The target was peptidyl-prolyl cis-trans isomerase.

Target sequence: MADEELPPGWEKRLSRSTGQHYYLNVYTKYSQWEKPDKPAEGAGSGSGPEQVQCSHLLVKHEDSRRPSSWREANITRSKEQATALINGYREQITSGKASYAELAQKYSDCSSAERGGDLGPFGRGAMQRPFEEAAFNLKVGELSDPVVTDSGVHIILRTA

Starting binder: QSIYERLIELVNRDPDALYDFFFDNQGEVREFLGSRIFSRLEALFETGNYRAAARDLKRVLESR

All structures and outcomes below were predicted by computation, and no affinity was measured to support them.

Trial 1 made F45S+E46D in the binder's third helix. F45 had only grazed target S151, while E46 formed a salt bridge with target K60, lay against C110 and hydrogen-bonded to S151. The variant ranked lower than the start and could not be placed reliably. Aspartate may have held its charge in a less suitable spot, or losing the ring may have loosened the helix.

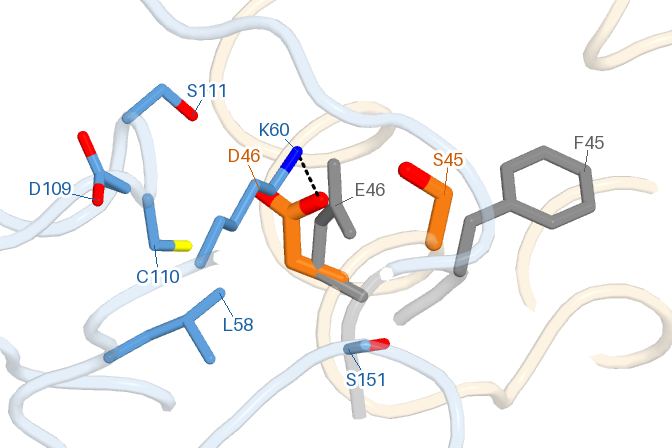
F45S+E46D near target K60, C110 and S151, with old side chains gray, new ones orange and target residues blue. Here and below, any dashes link polar atoms that lie close in one sampled model; the text goes by what most predictions agree on, which may be fewer bonds.

Trial 2 tried A43Y+A52M. Binder A43 sat loosely beside target C110, S111, S112, R115 and L119, and A52 rested on target A126. The predicted effect was strongly negative, and the binding mode became uncertain. Both replacements added bulk where alanines faced the target, so crowding was a plausible cause.

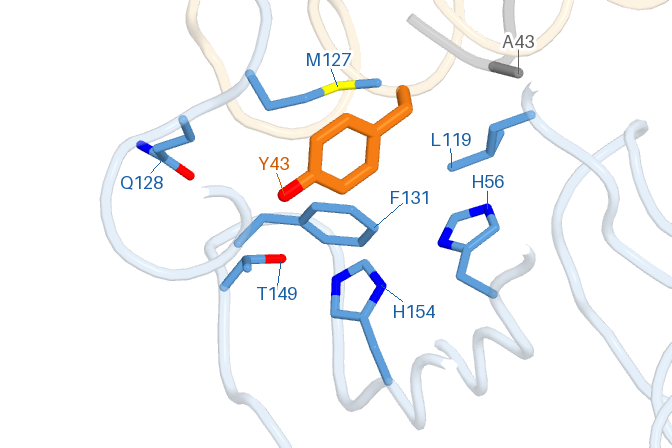
A43Y with target H56, L119, M127 and F131.

Trial 3 combined F23Q+D24K+L44K. Binder F23 leaned on target R66 and made a backbone hydrogen bond to it, D24 formed a salt bridge with the same arginine, and L44 brushed target A126 and M127. This design ranked lower, with no dependable model of the complex. Losing a ring and reversing a charge beside an arginine could each have hurt.

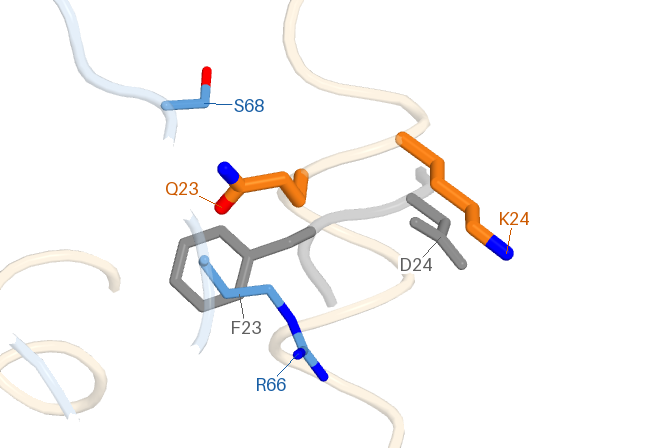
F23Q+D24K beside target R66 and S68.

In trial 4 the replacements were Y19W+E42N. Binder Y19 lay along target R65 and R66, and E42 touched and hydrogen-bonded to target S111. The ranking fell, and the binder's position was left in doubt. A larger ring and one acid fewer may have been a poor match for this positively charged loop.

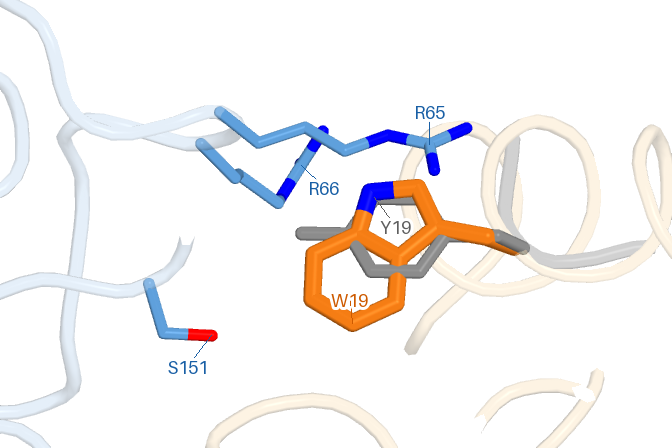
Y19W laid onto the earlier pose, with target R65, R66 and S151.

Trial 5 made D24E+A43T, changing the binder aspartate paired with target R66 and the alanine near target C110 and S112. It ranked higher and became the best design so far. Binder T43 now sat against target C110 and hydrogen-bonded to S111, R115 and the backbone of S112. E24 kept no lasting contact, but binder E42 and E46 both picked up salt bridges to R66, while their respective hydrogen bonds to target S111 and S151 were lost. Threonine probably supplied a useful hydroxyl with little extra bulk, though the rearranged charges may also have helped.

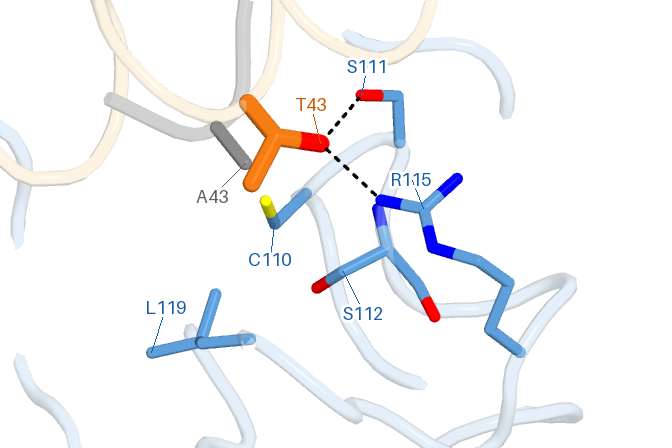
A43T among target C110, S111, S112, R115 and L119.

Trial 6 built on that design with E46H+T47L. Binder E46 bridged target K60 and R66, while T47 nestled against target L119 and M127 and shared a backbone hydrogen bond with Q128. The variant ranked far lower, and no trustworthy arrangement emerged. A histidine ring and a larger leucine may have been too much for this closely fitted turn.

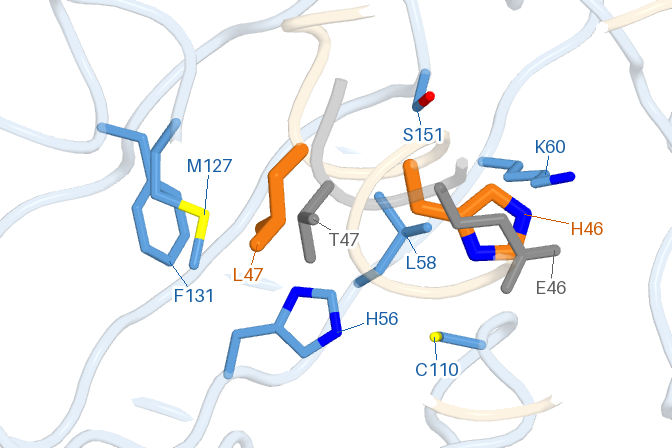
E46H+T47L with target H56, L58, K60, M127 and F131.

Trial 7 introduced Y19E+E42D. Binder Y19 still lay on target R65 and R66, and E42 paired with R66 and touched S111. The predicted effect was positive, making this the best design so far. E19 formed salt bridges with both arginines, although binder D16 gave up its own to R65. D42 kept the R66 bridge and added a hydrogen bond to S111. An extra acid likely complemented the arginine loop, and the shorter aspartate seemed well sized to serve both of its partners.

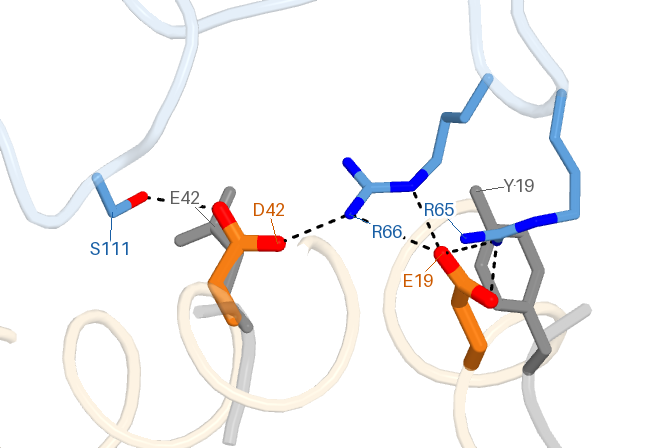
Y19E+E42D with target R65, R66 and S111.

Trial 8 tested E46Q+Y50F. Binder E46 lay against target L58 and C110 and formed salt bridges to K60 and R66, while Y50 by now made only glancing contact with target R65. The ranking dropped sharply, and the complex could not be modelled with confidence. Glutamine gave up the charge while keeping glutamate's length, and phenylalanine removed a hydroxyl, but which mattered was unclear.

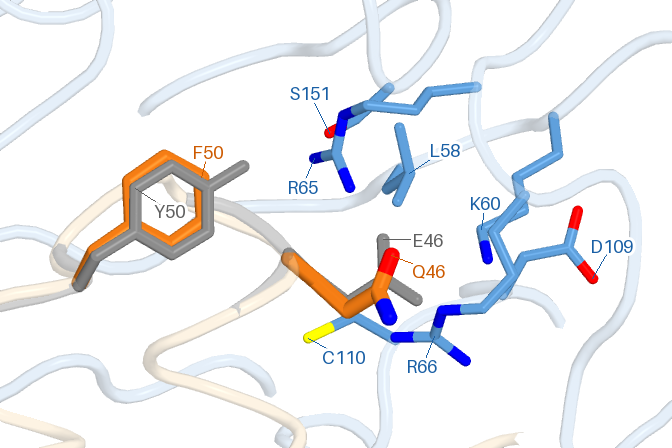
E46Q+Y50F laid onto the earlier pose, with target L58, K60, R65 and R66.

Trial 9 made F23E+T43Q. Binder F23 rested on target R66, and T43 fitted against target C110 and S112, hydrogen-bonding to R115 and the S112 backbone. The predicted effect was heavily negative, with no settled placement. Glutamine may have been too long for the space at 43, and an acid at 23 could not offer the arginine a flat surface.

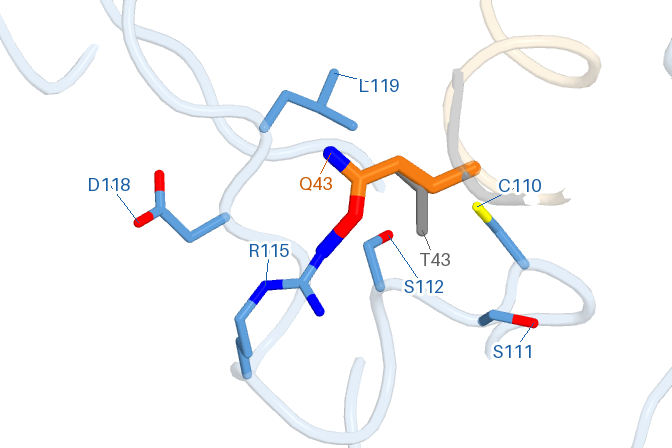
T43Q with target C110, S112, R115 and L119.

Trial 10 brought in D42Y+E46V+N49L. Binder D42 engaged target R66 and S111, E46 bridged target K60 and R66, and N49 touched target A126. This variant ranked much lower and lacked a reliable docking position. Swapping polar groups for largely hydrophobic ones probably left the target's lysine, arginine and serine without suitable partners.

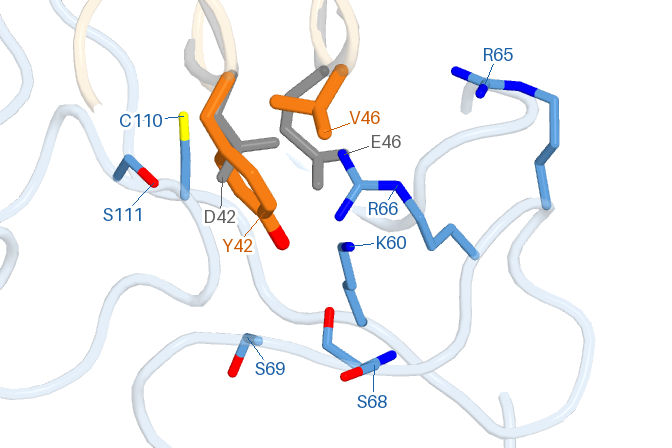
D42Y+E46V laid onto the earlier pose, with target K60, R66, C110 and S111.

Trial 11 combined R40D+L44Y+E46N. Binder R40 skimmed target R115, L44 had no persistent target contact, and E46 still held K60 and R66 beside L58 and C110. The design ranked far higher and took over as the best design so far. N46 stayed against target L58 and C110, traded the salt bridges for hydrogen bonds to K60 and R66, and used its backbone to bond with Q128 as well as S151. Binder E19 also settled against both arginines, though T43 lost its bond to target R115.

A short amide may have fitted this partly enclosed site especially well, which would explain why neither the longer glutamine nor the charged aspartate had appeared in an improved design. D40 hardly met R115 and Y44 made no steady contact, but they could have eased charge repulsion or stabilized the binder, so N46 could not take sole credit.

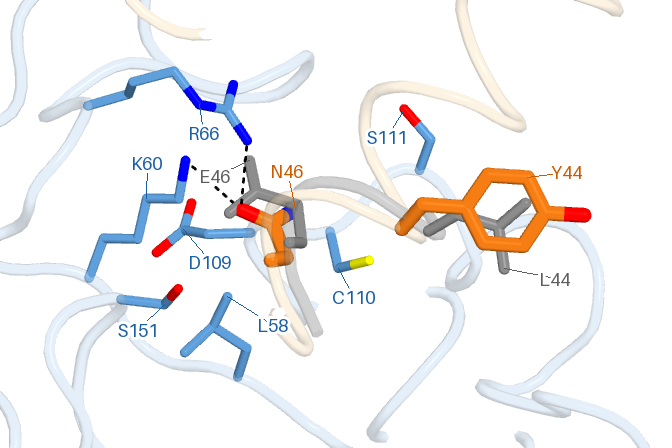
L44Y+E46N with target L58, K60, R66, C110 and S151.

Trial 12 applied E19Y+D42E, restoring the starting residues at both positions. Binder E19 had been salt-bridged to target R65 and R66, and D42 held target R66 and S111 through a salt bridge and hydrogen bonds. The result ranked far below the best design so far. Y19 still touched both arginines but could not pair with their charges, and E42 merely leaned on S111. Binder F22 also lost contact with R66, and F23 with target P67 and S68. A new salt bridge from binder D40 to target R115 apparently could not make up for the weakened hold on the loop.

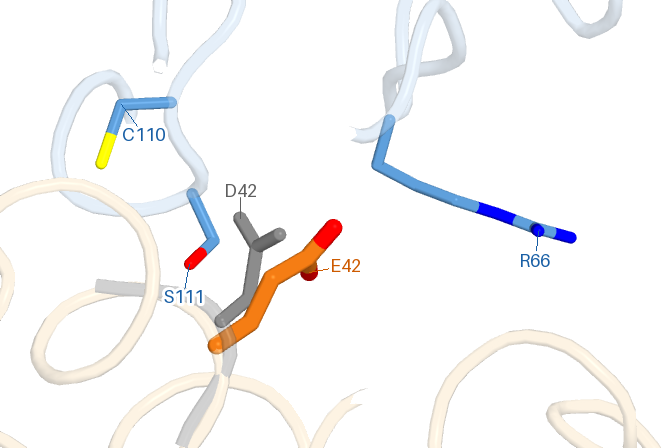
D42E with target R66, C110 and S111.

Trial 13 paired F23M+D42E. Binder F23 spanned target R66, P67 and S68, and D42 linked R66 with S111. Here the predicted effect was strongly negative. M23 reached only R66, E42 scarcely touched S111, and binder D20 lost its salt bridge to target R65. With E42 shedding its polar contacts in both this trial and the previous one, its extra methylene seemed to misplace the carboxylate, although D42E was never tested alone.

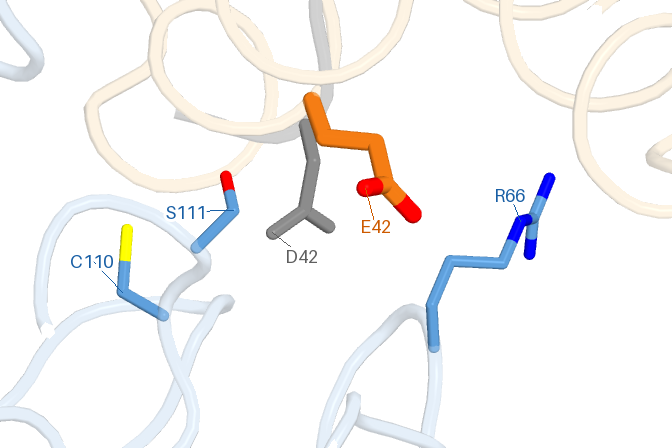
D42E beside target R66, C110 and S111.

Trial 14 made F23Y+T43A. Binder F23 covered the same stretch of the loop, and T43 touched target C110 and hydrogen-bonded to the S112 backbone. It ranked lower. Y23 kept only R66, and A43 made just faint contacts. Binder D20 switched from target R65 to R66, and binder S39 gained hydrogen bonds to target S111 and R115. The tyrosine hydroxyl may have shifted the ring off P67 and S68, while alanine likely left its space underfilled.

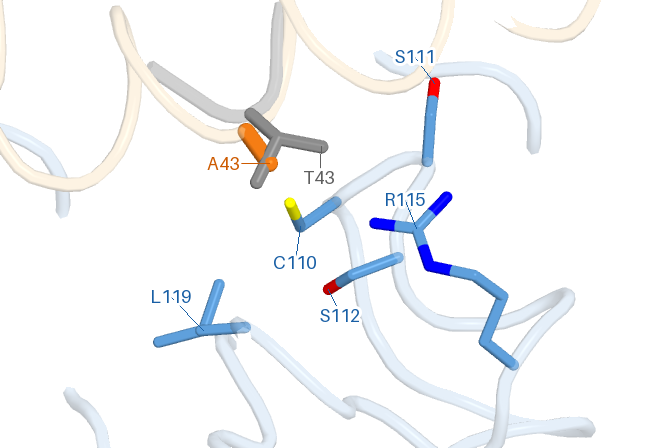
T43A with target C110, S112, R115 and L119.

Trial 15 tried E19K+F45L. Binder E19 paired with both target arginines, and F45 now rested against R66. A steep fall in rank followed. K19 still lay along the arginines but put a positive charge close to R65, while L45 left R66 and only brushed target S151. Binder F22 lost R66 too, and N46 lost its backbone bond to target Q128. Repulsion, together with less aromatic cover for R66, was the likely explanation.

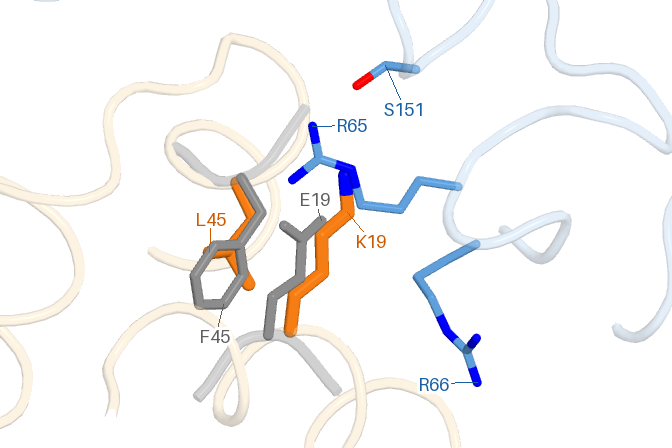
E19K+F45L with target R65, R66 and S151.

Trial 16 made F22W+R51A. Binder F22 lay against target R66, and R51 had no regular contact with the target. The predicted effect was negative. W22 still touched R66 and A51 stayed clear of the target, but binder D42 lost its backbone hydrogen bond to R66. The larger ring may have nudged the arginine, though so small a contact change did not fully explain the result.

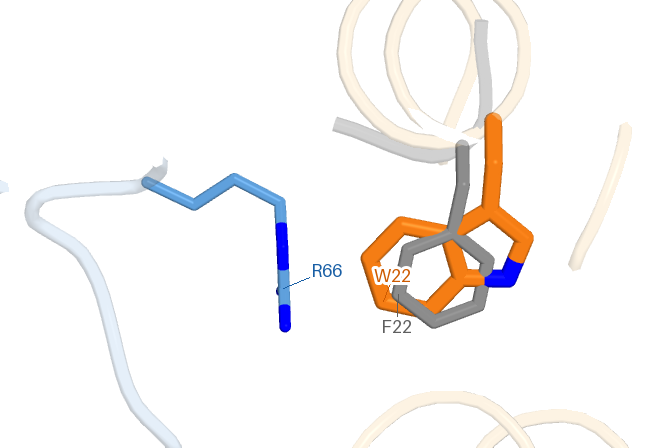
F22W beside target R66.

The best design overall came from trial 11 and carried Y19E+D24E+R40D+E42D+A43T+L44Y+E46N. It ranked far higher than the start, and its interface was predicted with confidence.

Final binder: QSIYERLIELVNRDPDALEDFFFENQGEVREFLGSRIFSDLDTYFNTGNYRAAARDLKRVLESR

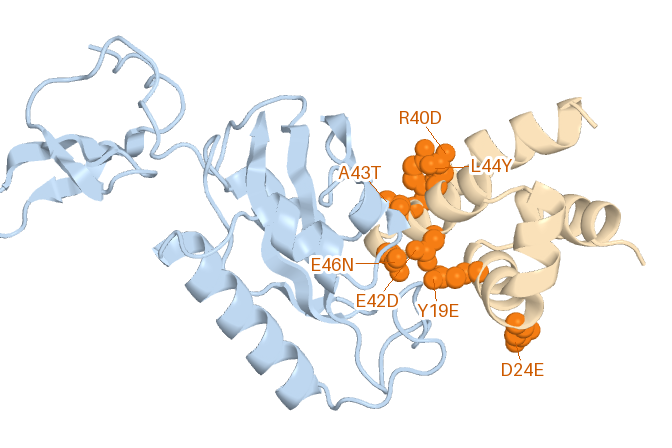
The final complex, with the target pale blue, the binder pale orange and side chains that differ from the start as orange spheres.

Taken together, the predictions favored a binder that surrounded target R65 and R66 with acids and rings. The acids were binder D16, E19, D20 and D42, with the short aspartate at 42 also reaching target S111, and the rings were phenylalanines at 22, 23 and 45. Along the third helix, compact polar side chains were preferred: binder T43 beside target C110 and S112, N46 among target L58, K60, R66 and C110, and T47 against target L119, M127 and F131, with its backbone bonded to Q128. Binder N49 edged the site at target A126, while E24, D40 and Y44 had no clear direct role.

The predictions argued against positive charge facing the arginines, exchanging those phenylalanines, lengthening the acid at 42, and larger or hydrophobic side chains at 43, 46 and 47. Because every trial changed several residues at once, these preferences rested on recurring patterns and modelled contacts, and none was established for a single replacement.